A helical minibinder against an Agrobacterium DUF2513 domain-containing protein

A threonine at the end of a strand, just before a glycine and a glutamine in the adjoining loop, marked the site on the target, a DUF2513 domain-containing protein from Agrobacterium. The site also offered a lysine, a glutamate and nonpolar side chains of leucine, isoleucine and methionine.

Target sequence: MRRDMDLIRALLLRFEKLHQTIGTILFELDDKDLQFEDYDPLVVAAHIRLMAEGRLIDAKVTGQGATMLNGITWAGHDFLDSVRDDRIWAKTKEGLHEAGGFTLDLAKALAKGLLKKQLENLTGVSIDI

Starting minibinder, 63 residues: MSFEQLLEKARMLYEVGDIYMDTLEVLERLIEKYGEIFGKELREIVKNFKRYFRRLFDEIKNQ

Co-folded model of the target and the binder:
């Protein structure tokens, strides 16, 4: 199963909204809060596990998809903030396709570069972000 | 609530959550192995376990 970066971004946005305070959240496989259009619940659970392995989130997932979410990591927040804007995300995906692959570091670097360019075009000032 | 009290609550929820997840993993394996013979009984045990633990978890969360 290939990583679906649209789903990973959507999961980070959903977890940010749900995880308002310090603490643990428990989800069932088919929990309403983990439902995403056009995604099988097992695919969603598999991506949560991959995100935890990749240190974007602090979470655990059982073999049947029960999920314990402890939070989004600093790296997860940093990535999400880089790709939060829909237009930046679309262009980031185009750049990743041209590069022939995906890593989170590459996606973040491309997104920050696109944001910097956009800010420089709007302000006329060189910006280091 | 003090920051120390908030941290203690978060730690309690994490520990309870860990026990829940570990136990659920074992129960899921039992269903996979014995589900043909005892599947209804095992699924009922899991259902009741989830209900009990969810209530306990919520009680800690709402302290």
């Amino acid at each position: 199963m290939r990583r679906d970066m649209d789903l990973i971004r959507a999961l980070l946005l959903r977890f940010e909204k749900l995880h308002q305070t310090i603490g643990t959240i428990l989800f069932e496989l088919d929990d309403k809060d983990l439902q995403f259009e056009d995604y099988d619940p097992l695919v969603v659970a598999a991506h949560i596990r991959l995100m935890a392995e990749g240190r974007l989130i602090d979470a655990k997932v059982t073999g049947q998809g029960a999920t314990m979410l402890n939070g989004i990591t600093w790296a997860g927040h940093d990535f999400l903030d880089s790709v939060r804007d829909d237009r930046i995300w679309a262009k980031t995906k185009e750049g990743l396709h041209e590069a022939g692959g995906f890593t989170l570091d590459l996606a973040k670097a491309l997104a920050k570069g696109l944001l910097k360019k956009q800010l420089e075009n709007l302000t006329g000032v060189s910006i280091d972000i | 609530m003090s920051f120390e009290q908030l941290l203690e609550k978060a730690r309690m929820l994490y520990e309870v959550g860990d026990i829940y997840m570990d136990t659920l993993e074992v129960l899921e394996r039992l269903i996979e192995k014995y589900g043909e013979i005892f599947g209804k009984e095992l699924r009922e045990i899991v259902k009741n376990f989830k209900r009990y633990f969810r209530r306990l978890f919520d009680e800690i969360k709402n302290q």

All structures and outcomes here were predicted by a model, and none came from an experiment. Each step made one or more substitutions in the incumbent, the best binder up to that point. Both chains had a glutamate at position 28.

Step 1 made A10Q, at a binder alanine that rested against target Ile22. The variant scored above the starting design and became the incumbent. Gln10 lay against target Gly23 instead, so the longer side chain may have helped by reaching further along that loop.

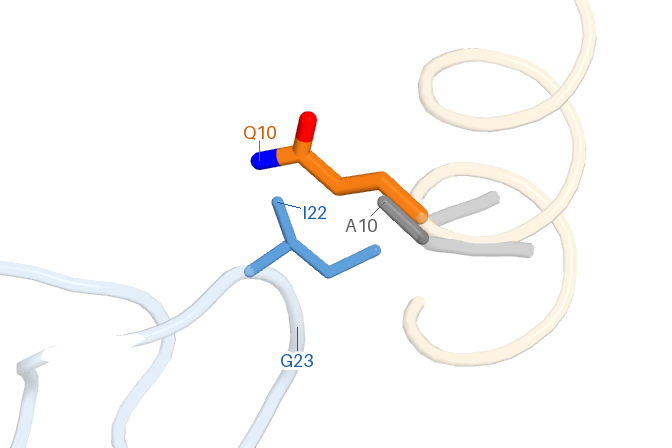
A10Q beside target Ile22 and Gly23, with the old side chain in gray, the new one in orange and target residues in blue. These views use one predicted model apiece and draw its polar contacts as dashes; some don't hold up in repeat predictions, and the text doesn't count them.

Step 2 made D18N+M21I. Asp18 had formed a salt bridge with target Lys60, and Met21 had lain across target Lys60, Val61, Thr62, Thr67 and Met68. The pair was computed to be favorable and was kept. Asn18 hydrogen-bonded to Lys60 and touched Met68, Ile21 exchanged Val61 for target Ala66, and binder Asp22 took up a salt bridge with Lys60. A neutral amide and a compact branched side chain may have fitted these strands better, though neither was tested alone.

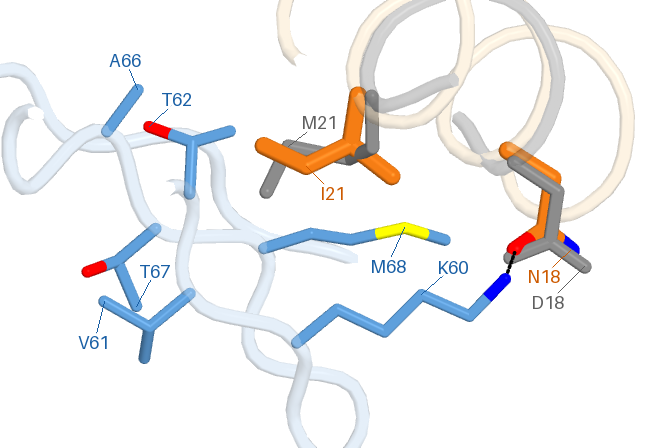
D18N+M21I with target Lys60, Val61, Thr62, Ala66, Thr67 and Met68.

In step 3, L7E+R54L replaced a leucine with no lasting target contact and an arginine that by then formed a salt bridge with target Glu28. The variant was predicted to bind more tightly, and both substitutions were carried forward. Leu54 settled against target Leu26, while Glu7 stayed out of the interface. Nonpolar packing between the leucines was a plausible cause, but a contribution from Glu7 could not be excluded.

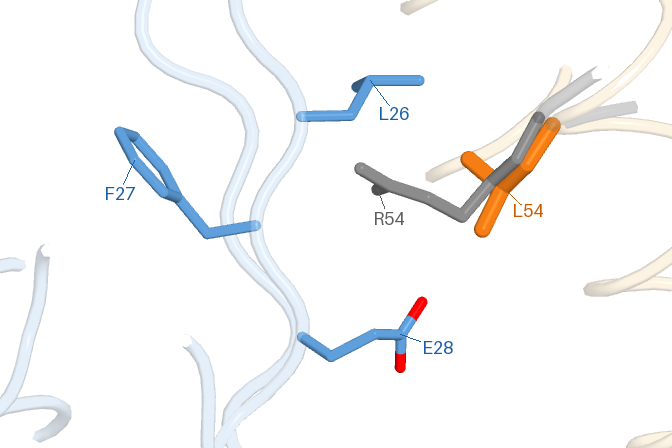
R54L with target Leu26, Phe27 and Glu28.

Step 4 tried E25T+E28Q. Binder Glu25 had leaned on target Thr62 and hydrogen-bonded to the Gly63 backbone. Binder Glu28 had lain against target Thr62 and Gln64, with hydrogen bonds to Thr62 and the backbone of Gly63 and Gln64. The variant came out behind in the prediction. Thr25 only grazed Thr62, and Gln28 touched Gln64 without those hydrogen bonds. Binder Ile21 also lost target Ala66 and Thr67, and the binder's Asp22 salt bridge disappeared. A looser hold on the loop was the likely cost.

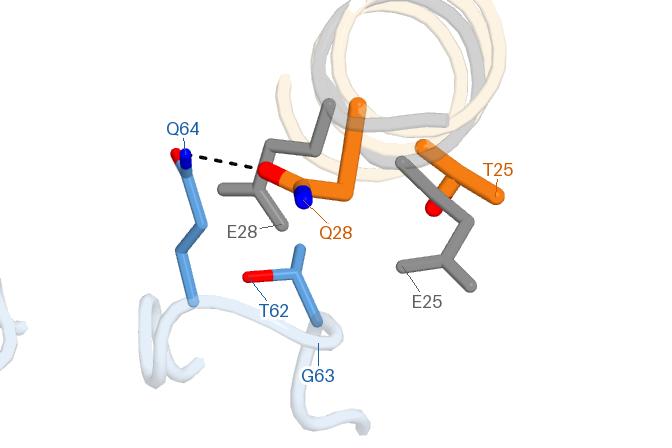
E25T+E28Q with target Thr62, Gly63 and Gln64.

Step 5, E25A, changed only the first of those glutamates, the one meeting target Thr62 and Gly63. The prediction was about unchanged, and the incumbent stayed. Ala25 lost the hydrogen bond and scarcely reached Thr62. Glu25 therefore seemed dispensable, which cast suspicion on E28Q in the previous step.

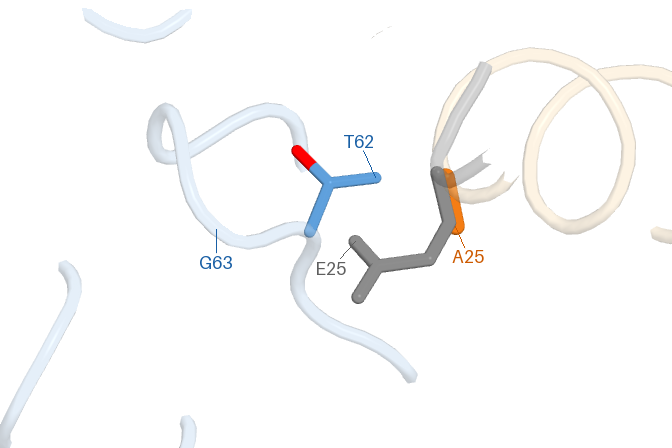
E25A with target Thr62 and Gly63.

In step 6, F57H replaced a ring that lay on target Thr24 and Leu26. It scored about level with the incumbent and was not adopted. His57 retained only the Leu26 contact, suggesting that a smaller, more polar ring could serve here.

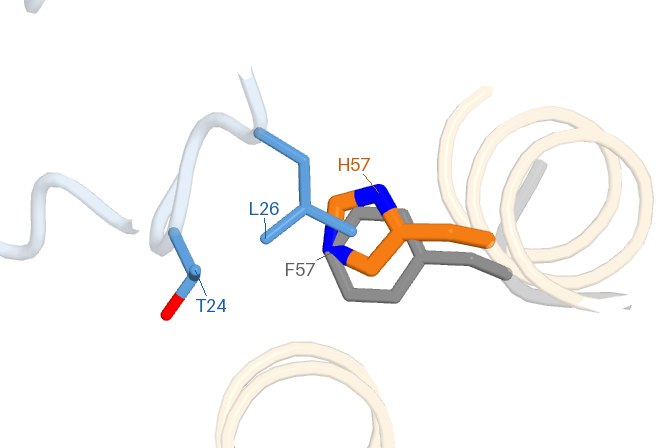
F57H with target Thr24 and Leu26.

Step 7 made Y20M+K50Y. Tyr20 had touched target Leu26 and hydrogen-bonded to target Glu28, while Lys50 had lain against that glutamate in a salt bridge. By the model, the variant was far less likely to bind. It could not be placed reliably on the target, so its contacts were unknown. Removing both the hydrogen bond and the positive charge near target Glu28 may have been responsible, as may losing the ring over Leu26.

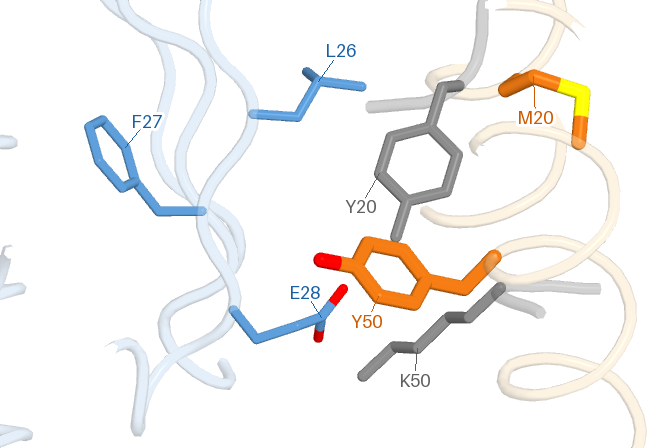
Y20M+K50Y laid onto the incumbent's pose, with target Leu26, Phe27 and Glu28.

Step 8, E28L+L54P, changed the binder glutamate bonded to target Thr62, Gly63 and Gln64 and the leucine resting on target Leu26. The pair was computed to be strongly unfavorable, and the model found no dependable arrangement of the complex. A leucine side chain cannot form hydrogen bonds and proline tends to break helices, so either could have done the damage.

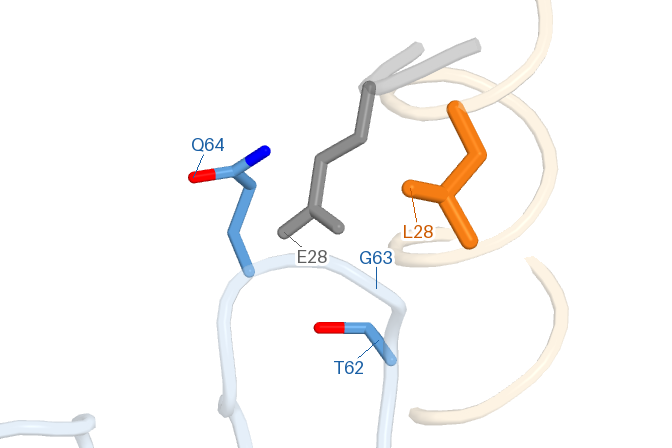
E28L laid onto the incumbent's pose, with target Thr62, Gly63 and Gln64.

Step 9 tried L6E, at a leucine that then had no consistent contact with the target. Predicted binding stayed about the same, and Leu6 was retained. Glu6 found no partner either, which probably explained why the added charge was tolerated.

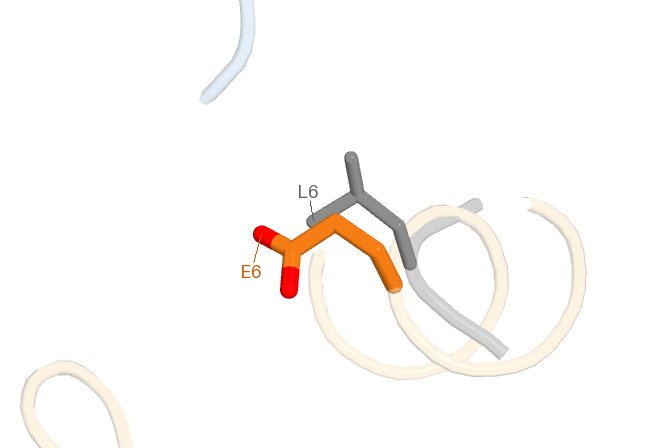
L6E, with no target residue near enough to be drawn.

Step 10 made V16L+V46Y, at valines that had no lasting target contact. This variant came out ahead in the prediction and became the incumbent. Leu16 remained off the interface, and Tyr46 only brushed target Thr62 and Gln64. Meanwhile binder Tyr20 lost its hydrogen bond to target Glu28, Ile21 left target Ala66, and Asp22 lost its salt bridge to target Lys60. The contacts did not explain the gain, although better packing within the binder was a possibility.

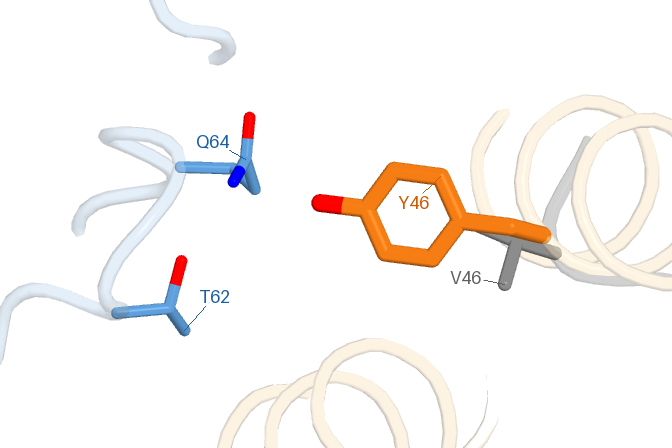
V46Y with target Thr62 and Gln64.

In step 11, F53Q+K61D replaced a phenylalanine that grazed target Leu26 and a lysine that hydrogen-bonded to the backbone of target Thr24. The variant scored far below the incumbent, and its position on the target was uncertain. Aspartate cannot donate a hydrogen bond as lysine does, and Phe53 may have supported the binder's fold, but the two effects were not separated.

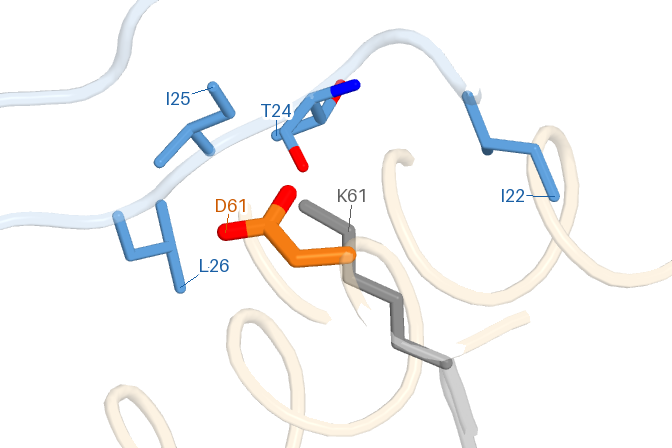
K61D laid onto the incumbent's pose, with target Ile22, Thr24, Ile25 and Leu26.

Step 12 made Y46I+F57Y. Tyr46 had lightly touched target Thr62 and Gln64, and Phe57 had covered target Thr24 and Leu26. The variant was predicted to bind more weakly. Ile46 made no lasting contact, while Tyr57 stayed on Leu26 and hydrogen-bonded to the Thr24 backbone. The new bond apparently did not make up for losing the ring at binder position 46 or the packing against Thr24.

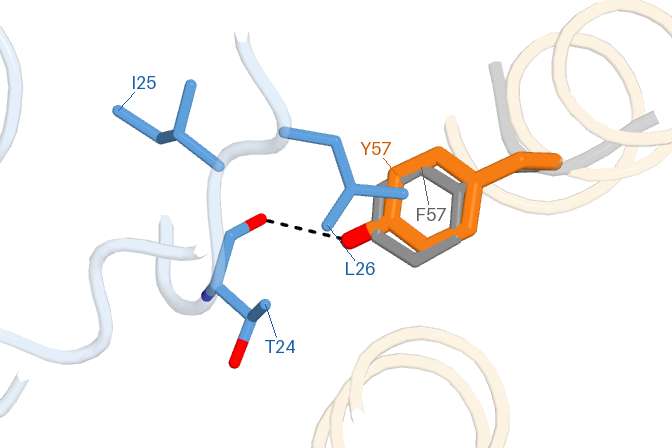
F57Y with target Thr24, Ile25 and Leu26.

Step 13 tried L6E+K50G. In this incumbent Leu6 touched target Ile22, and Lys50 formed a salt bridge with target Glu28. The prediction showed no clear difference, so the incumbent stood. Both contacts vanished, as did one between binder Gln10 and Ile22. In possible compensation, binder Tyr20 bonded to the backbone of target Phe27, binder Glu28 pressed against target Thr62, and Tyr46 reached target Leu29. Losing the salt bridge alone thus seemed unlikely to explain step 7.

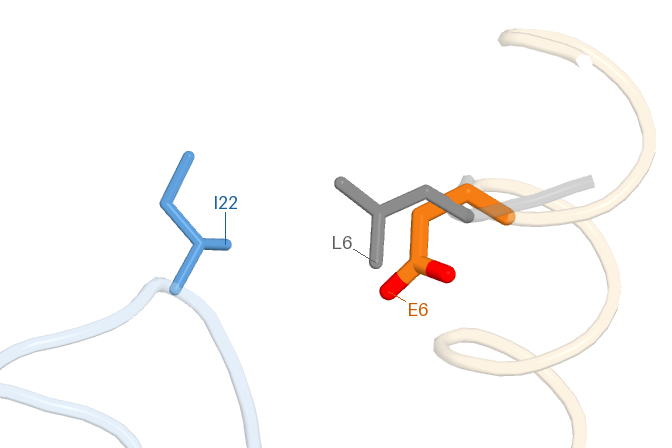
L6E with target Ile22.

In step 14, E28N+K61H altered the binder's hydrogen-bonding partners for target Thr62 through Gln64 and for the target Thr24 backbone. The pair came out far behind in the prediction. Asn28 touched and hydrogen-bonded to Gln64 alone, His61 hardly reached Thr24, and binder Ile21 lost target Thr67. Weaker attachment to both loops probably outweighed new contacts from binder Tyr20 to target Glu28 and from binder Leu24 to target Thr62.

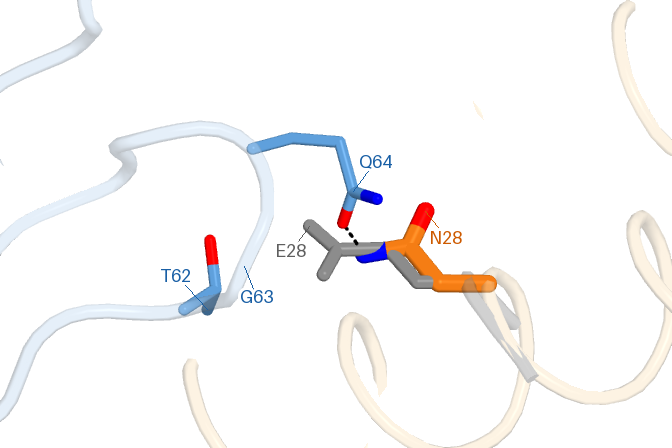
E28N with target Thr62, Gly63 and Gln64.

Step 15 made E28D alone, shortening the binder side chain that bonded to target Thr62 and the backbone of Gly63 and Gln64. The substitution was computed to be unfavorable. Asp28 only skimmed Gly63 and Gln64, and binder Ile21 again lost target Thr67. Because the charge was unchanged, reach seemed to matter: with one methylene fewer, the carboxylate apparently fell short of the loop's backbone amides.

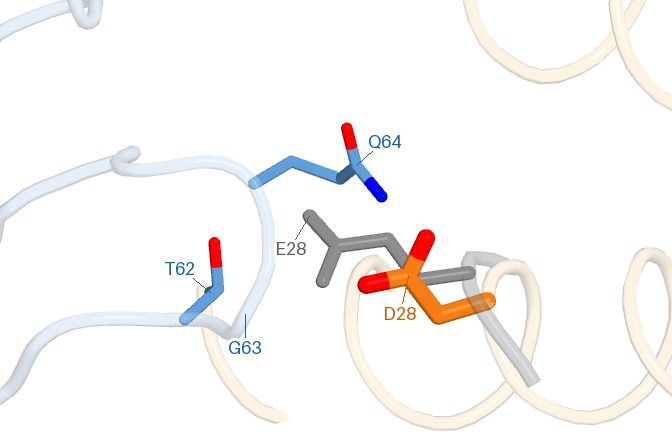
E28D with target Thr62, Gly63 and Gln64.

Step 16, E28F+F57T, replaced the same loop-binding glutamate along with the ring on target Thr24 and Leu26. The model judged the variant much less likely to bind and gave it no trustworthy placement. Phenylalanine could not reproduce the carboxylate's hydrogen bonds, and threonine offered less surface to Leu26, so both parts of the interface may have suffered.

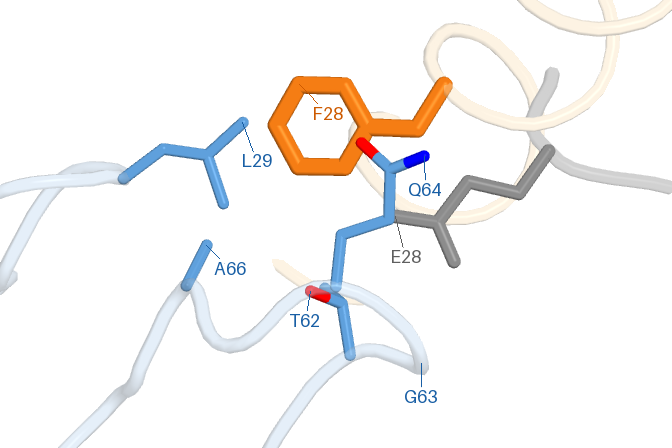
E28F with target Leu29, Thr62, Gly63, Gln64 and Ala66.

Step 17 made E28P+F53H, at the glutamate bonded to target Thr62 through Gln64 and the phenylalanine at the edge of target Leu26. It scored far below the incumbent. Pro28 merely touched Gln64. His53 met Leu26 and bonded to the target Thr24 backbone, but binder Leu54 and Phe57 both lost Leu26. Despite gains at binder Leu13, Tyr20 and Ile21, the lost loop bonds, the disturbed packing and a proline within a helix were all plausible costs.

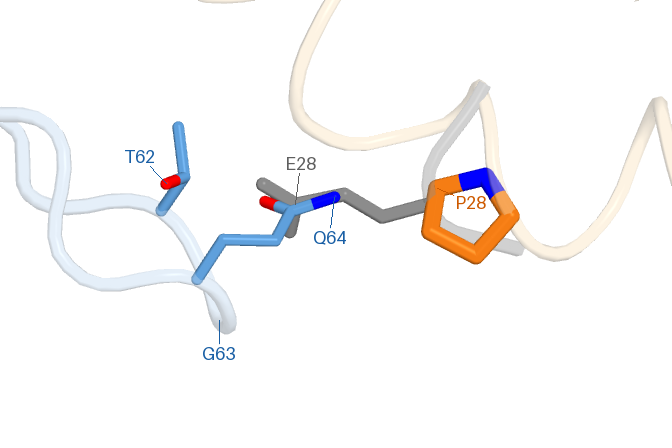
E28P with target Thr62, Gly63 and Gln64.

Step 18 tried E28D+Y46F, changing the glutamate bonded to that loop and the tyrosine that brushed target Thr62 and Gln64. Binding was predicted to be weaker. Asp28 lay against Gln64 without hydrogen bonds, and Phe46 had no lasting contact. Binder Tyr20 and Leu24 gained target Glu28 and Thr62 respectively, while Ile21 lost target Thr67. The outcome resembled that of E28D alone, so the shorter acid may have been enough to explain it.

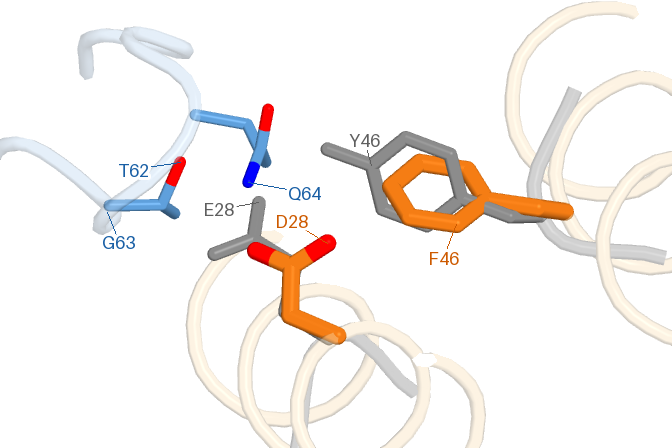
E28D+Y46F with target Thr62, Gly63 and Gln64.

The best design was the incumbent from step 10, carrying L7E+A10Q+V16L+D18N+M21I+V46Y+R54L. It came out far ahead of the starting binder in the prediction.

Final sequence: MSFEQLEEKQRMLYELGNIYIDTLEVLERLIEKYGEIFGKELREIYKNFKRYFLRLFDEIKNQ

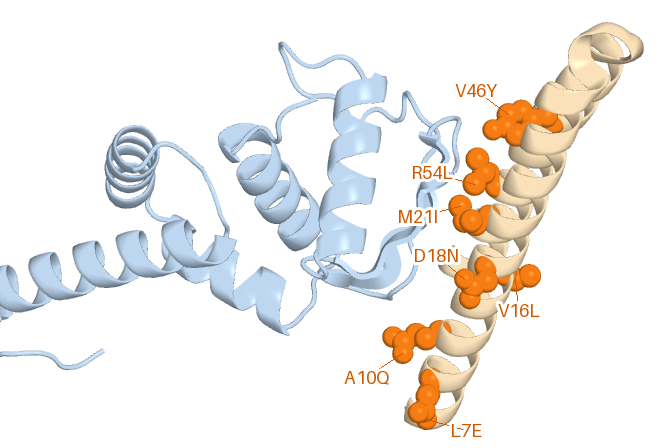
The final complex, with the target in pale blue, the binder in pale orange and side chains that differ from the start as orange spheres.

The predictions most clearly favored glutamate at binder position 28, long enough to hydrogen-bond to target Thr62 and the backbone of Gly63 and Gln64. Every variant that replaced it fell behind, though only aspartate was tested alone. They also favored Gln10 by the target's Ile22 loop, Asn18 with Ile21 over target Lys60 and Met68, and a patch of Tyr20, Leu54 and Phe57 around target Leu26, with histidine tolerated at 57. Leu54 was favored together with Glu7, and Leu16 together with Tyr46.

Binder Leu6, Glu25 and Lys50 appeared replaceable. The predictions argued against shortening or neutralizing binder Glu28 and, on the evidence of paired substitutions only, against putting proline in the helix or giving up Tyr20, Phe53, Lys61 or the ring at position 57.